The target is ribosome-binding factor A from an unclassified member of the Spirochaetota.

Target sequence: MSEVRQKRVESLIREHVAALIHSQTIKDPRVLPLAVVTQVAASNDLKHAKVFISCYDAALRAHCVEALNHAAGFVQREIAGGLRLRFVPRLTFVEDSSIEQGFRIAQKLREISKE

Starting minibinder sequence: HPPSLNELVILALLGIARDSLDVYERFRRVARRRGRRVSPEEFELAEELFDFAENLRRNMSEDLAVVRR

The predicted pose of the binder on its target:
Amino acid sequence: MSEVRQKRVESLIREHVAALIHSQTIKDPRVLPLAVVTQVAASNDLKHAKVFISCYDAALRAHCVEALNHAAGFVQREIAGGLRLRFVPRLTFVEDSSIEQGFRIAQKLREISKE
Amino acid sequence: HPPSLNELVILALLGIARDSLDVYERFRRVARRRGRRVSPEEFELAEELFDFAENLRRNMSEDLAVVRR
């Protein structure tokens, strides 16, 4: 199933990119250790993958995404050795607001459930 | 590379995931008691929170294991 392979590639990319961010291997100070990879969406042909980046501060998130896109070739090369793929997908980093949206949803539900 | 700052960040995010799951469970308990007074939109938001929290918990648990190697 190509969907099973696609999901496996997405999971591997998430794991390896997250490790690079947390290890501070990317030497741009805008890539903060607080940034997380929330999702990876690979194309059906596995030539491209979008990597969703979240951070609590929207401005810091935007700067982090810009830095990651600037370093995208470096990131691709770094994870190529850890992946069993003949061709590692080209990476595009995009902003994700799921953590701040989660906070807003939690606040709303907390008020509804107030005890 | 020192994992101490990264570990603290990951642990904080795991705490957010746990707190979000607690909020979800409380909402479910209240919704069960108040069924007709809880809108479909509120149920949908709760499902969104659950998916967010479970995904965050799973991913951060993976990251924690990597950092602690």

All structures described here are computed models of the binder with its target, and the binding outcomes drawn from them are predictions, not measurements.

The starting design serves as the first reference. The edit I16W enlarges a residue in binder helix 1 that rests against target F103. Predicted binding after the edit is on par with that of the reference, and the edit is not kept. The tryptophan reaches target G102 as well as F103, so the site appears to accept extra bulk without rewarding it.

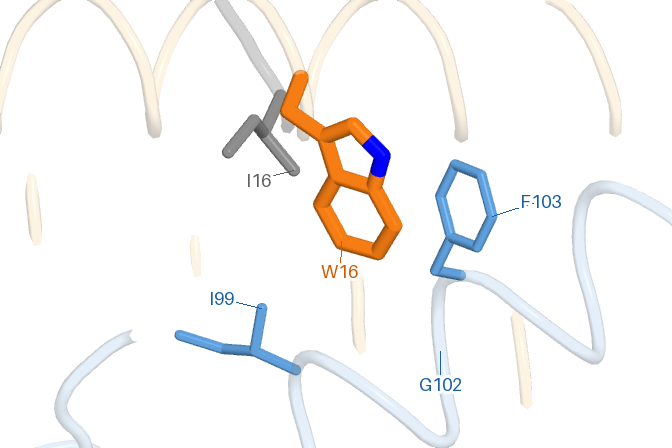
Binder edit I16W, with the old side chain in gray, the new one in orange, and target I99, G102 and F103 in blue. Each close-up shows one of several predicted models, with close polar atoms joined by dashes; the text goes by what most predictions agree on, which may be fewer bonds.

N59Q lengthens a residue in binder helix 2 that lies against target R14 and hydrogen-bonds to it through both backbone and side chain. The edit is predicted to render the binder less potent. Glutamine still touches R14 and bonds to the backbone of target T38, but the hydrogen bonds to R14 disappear, as does that between binder N6 and target H22. The extra methylene probably misplaces the amide.

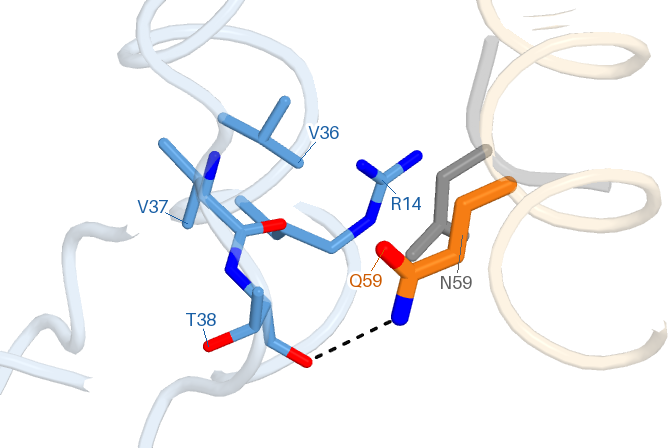
Binder edit N59Q with target R14, V36, V37 and T38.

The next variant combines R26I and L49I. Binder R26, in helix 1, touches target S113, while L49, in helix 2, sits among G102, I105, A106 and L109 of a target helix. The variant is predicted to underperform the reference by a wide margin. Its placement is too uncertain to assign contacts. A β-branched isoleucine may fit the leucine site poorly, but the loss of R26 could also be responsible.

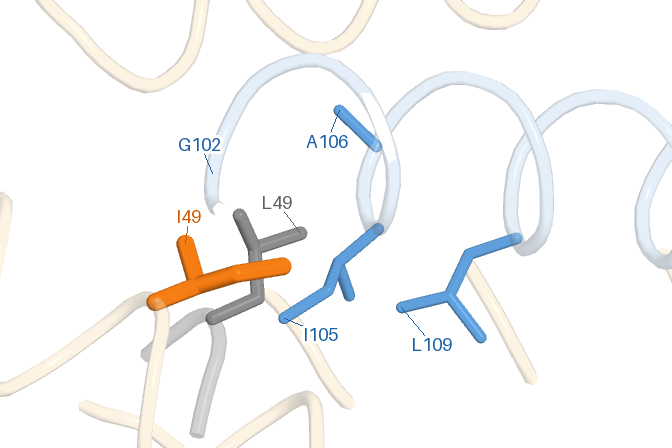
Binder edit L49I, overlaid on the reference pose, with target G102, I105, A106 and L109.

N6V replaces a helix 1 asparagine that touches target H22 and hydrogen-bonds to its backbone. Computed binding is better than that of the reference, and this variant becomes the new reference. Valine retains contact with H22 and adds the target loop residues P33 and L34, although binder L45 loses target K108. Nonpolar contact with this loop seems to be worth more than the hydrogen bond.

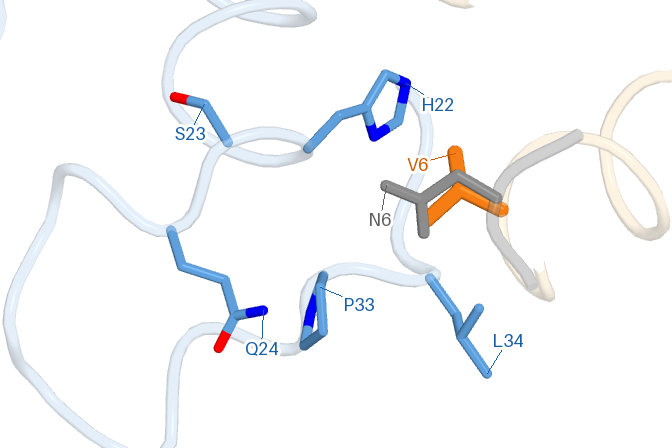
Binder edit N6V with target H22, S23, Q24, P33 and L34.

R36L and E62K alter a binder loop residue that grazes target I112 and a helix 2 residue that forms a salt bridge with target R14. Together they render the binder much less potent in the prediction. No reliable binding geometry emerges. Repulsion between the new lysine and R14 is a plausible cause, though it is not separated from the effect of R36L.

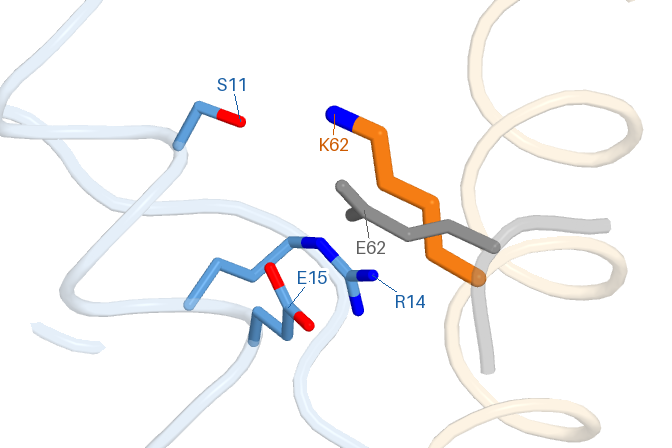
Binder edit E62K, overlaid on the reference pose, with target S11, R14 and E15.

E42L and D63Y remove two acidic side chains from helix 2, the first touching target I112 and the second salt-bridged to target R14. The binder bearing them is expected to fall far short of the reference. L42 still meets I112, whereas Y63 lies against target A18. The salt bridge at position 63 is gone, along with a hydrogen bond from binder N59 to R14. Weaker engagement of R14 may outweigh gains elsewhere, which include a salt bridge from binder R34 to target E115.

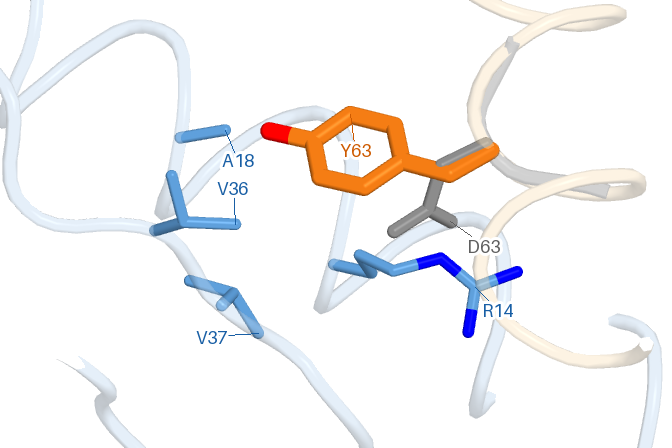
Binder edit D63Y, with the reference binder overlaid on the new pose, beside target R14, A18, V36 and V37.

E42A shortens the same glutamate beside target I112, and the accompanying V66I enlarges a helix 2 residue that only brushes target E15 and A19. Predicted binding is better than that of the reference, and both edits are carried forward. A42 still touches I112, and I66 settles against E15 and A19. Binder R33 gains a salt bridge with target E115, and binder L45 meets target K108 and L109. Closer packing at either end of helix 2 could explain the gain.

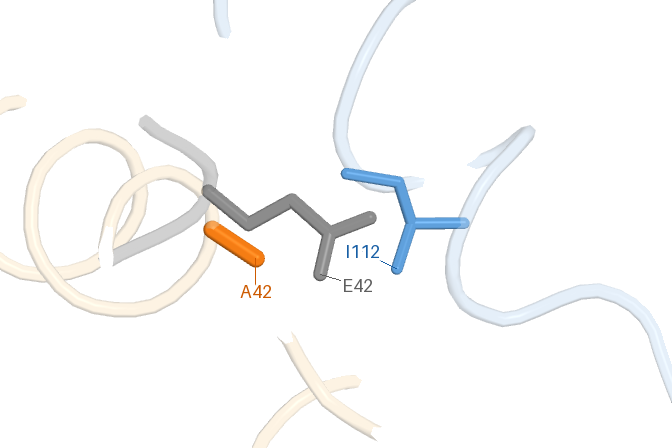
Binder edit E42A with target I112.

V30N and L49N introduce amides where binder V30 touches target S113 and E115 and binder L49 touches target I105, A106 and L109. The pair is predicted to render the binder far less potent. N30 hydrogen-bonds to the S113 backbone and N49 keeps the leucine's neighbors, but binder R33 and R34 lose their polar links to the target's C-terminal end. Burying an amide among nonpolar side chains is probably costly, although V30N may contribute too.

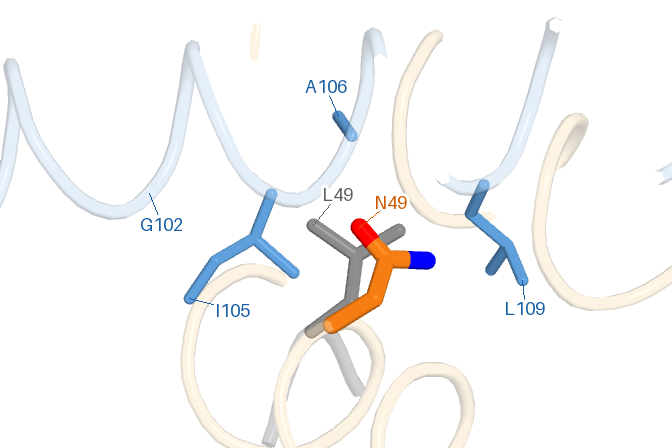
Binder edit L49N with target G102, I105, A106 and L109.

E48D and E62F change two helix 2 glutamates. E48 rests on target I105, while E62 pairs with target R14 and lies against the like-charged target E15. The variant greatly underperforms the reference in the prediction, and the model cannot place it with confidence. Phenylalanine would remove any repulsion from E15, but like lysine it cannot form the R14 salt bridge, which may matter more. The effect of E48D alone is unknown.

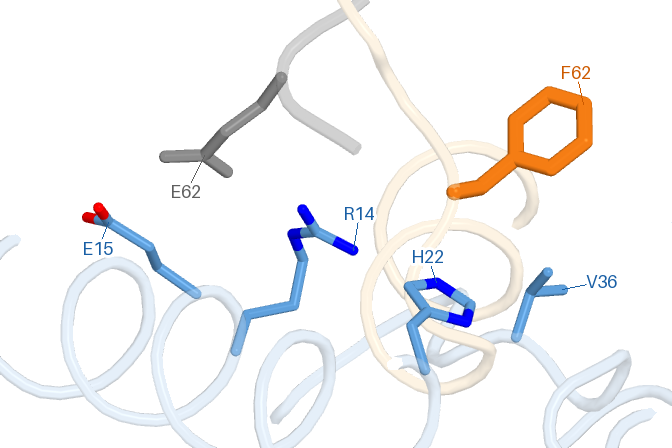
Binder edit E62F, overlaid on the reference pose, with target R14, E15, H22 and V36.

I10A trims a helix 1 residue in marginal contact with target H22, and E48Q neutralizes the glutamate beside target I105. Modeled binding after these edits is worse than that of the reference. A10 has no persistent partner, whereas Q48 still touches I105. Binder I16 and V30 lose target F103 and E115, respectively, while binder R69 gains a salt bridge with target E15. Helix 1 may sit less snugly, but the contacts do not single out either edit.

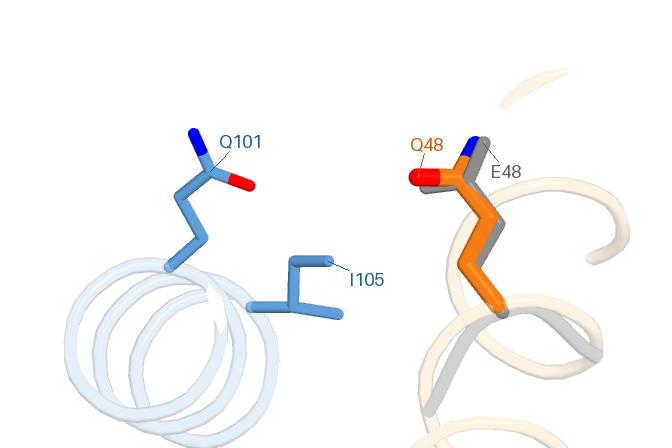
Binder edit E48Q with target Q101 and I105.

N59F replaces the asparagine that, in the current reference, hydrogen-bonds to target R14 and to the backbone of target T38. The edit lowers the binder's predicted potency. The ring lies against both residues but hydrogen-bonds to neither. Taken with N59Q, this suggests that the position depends on the particular polar geometry of asparagine.

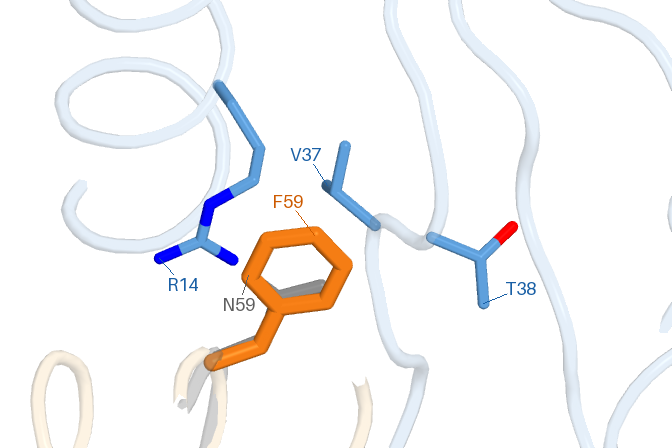
Binder edit N59F with target R14, V37 and T38.

L5I and M60Y alter a helix 1 contact with target L34 and a helix 2 contact with V36 in a target strand. The binder bearing both is predicted to perform far below the reference. I5 only skims target P33 and L34, and Y60 exchanges the V36 contact for a hydrogen bond to the backbone of target V37. Binder V6 loses the loop, and binder E62 loses its salt bridge to target R14. The altered shapes appear to unseat this end of the interface.

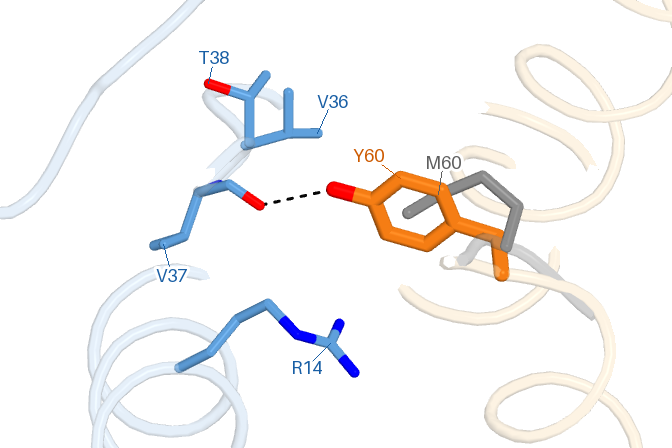
Binder edit M60Y, with the reference binder overlaid on the new pose, beside target R14, V36, V37 and T38.

L13G and R34Y both lie in helix 1, where L13 touches target V36 and R34 hydrogen-bonds to the backbone of target I112 and K114. Expected binding is far worse than that of the reference. The modeled complex is too uncertain to interpret. Glycine removes a nonpolar side chain and tends to destabilize helices, while tyrosine cannot reproduce the hydrogen bonding of arginine, so either edit could be damaging.

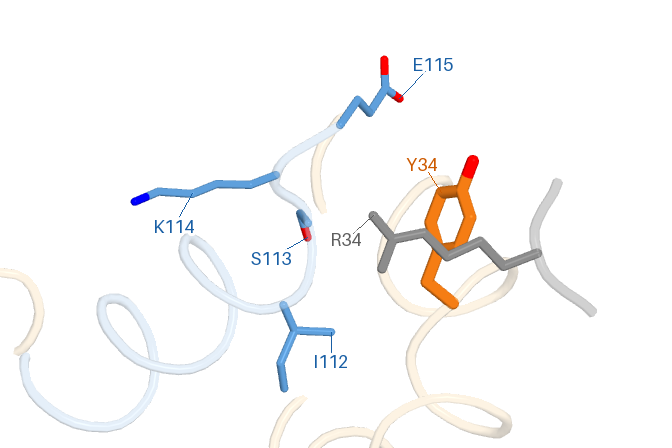
Binder edit R34Y, overlaid on the reference pose, with target I112, S113, K114 and E115.

L13F enlarges the leucine beside target V36, and F52H puts a smaller, more polar ring at a helix 2 position touching target S98, I99 and G102. The edits render the binder less potent in the model. F13 keeps V36 and adds I99, but H52 retains only S98, and the salt bridge from binder R33 to target E115 is lost. Reduced coverage of the target helix may outweigh the added contact at position 13.

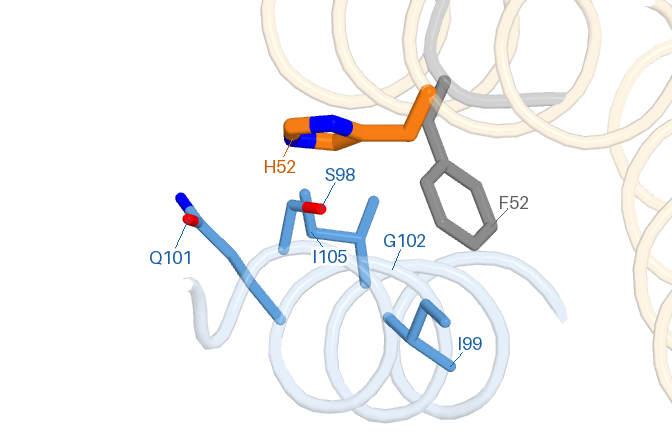
Binder edit F52H with target S98, I99, Q101, G102 and I105.

S20F, in helix 1, and N55R, in helix 2, change residues that have no lasting target contact in the reference. The variant is predicted to outperform the reference and replaces it. F20 lies over target G102, F103 and A106, while R55 only grazes target T38 and Q39. Binder L49 regains G102, although binder V30, A42 and L45 give up some contact. The ring probably supplies the gain by filling space over the small glycine and alanine, but no variant tests it alone.

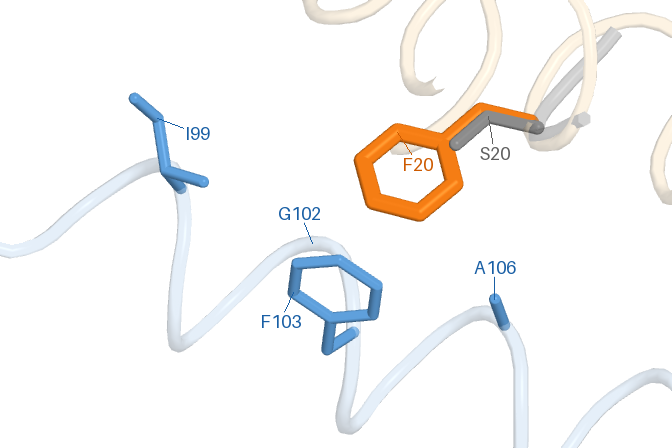
Binder edit S20F with target I99, G102, F103 and A106.

L13V shortens the leucine beside target V36, and V23E adds a charge where helix 1 meets target A106, L109 and R110. Predicted binding is worse than that of the reference. V13 loses V36 and only brushes target I99. E23 forms a salt bridge with R110 and a hydrogen bond to its backbone but loses L109, and binder F27 loses target I112. The new polar interactions apparently do not repay the lost nonpolar packing.

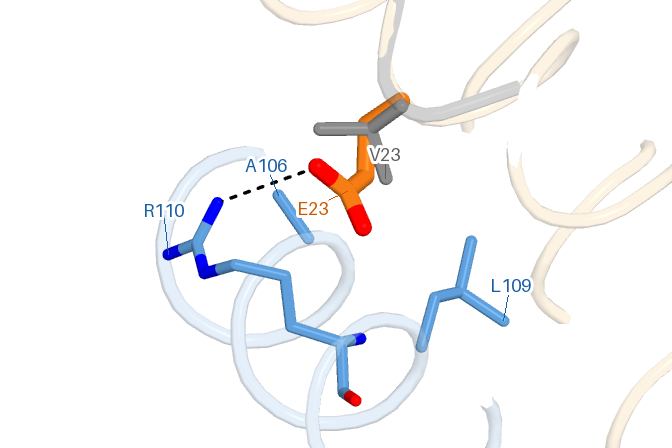
Binder edit V23E with target A106, L109 and R110.

The best design overall carries N6V, S20F, E42A, N55R and V66I. It is predicted to bind far better than the starting design, and its interface is modeled with confidence.

Final sequence: HPPSLVELVILALLGIARDFLDVYERFRRVARRRGRRVSPEAFELAEELFDFAERLRRNMSEDLAIVRR

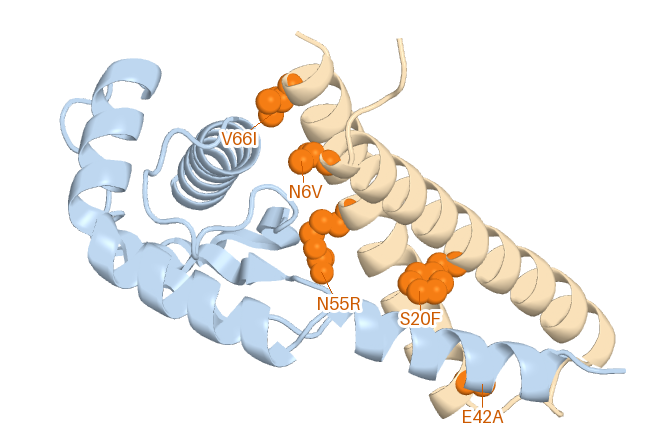
The whole final complex, with the target in pale blue, the binder in pale orange, and side chains that differ from the start as orange spheres.

The predictions favor broad nonpolar coverage of the target helix from S98 to S113, supplied chiefly by binder I16, F20, V23, F27, L45, L49 and F52. They also favor nonpolar side chains against target P33, L34 and V36, supplied by binder L5, V6, V9, L13 and M60. Valine at position 6 is the only improvement isolated by a single edit; A42 with I66, and F20 with R55, are favored as pairs. The preferred polar contacts center on target R14, with asparagine at binder position 59 and acidic residues at 62 and 63, while binder R34 holds the backbone near the target's C-terminus.

The predictions disfavor glutamine or phenylalanine at binder position 59. On the less direct evidence of paired edits, they also argue against removing the acids beside target R14, shrinking binder L13, placing tyrosine at binder position 60, or making binder positions 23, 49 and 52 more polar, even when a new hydrogen bond or salt bridge results.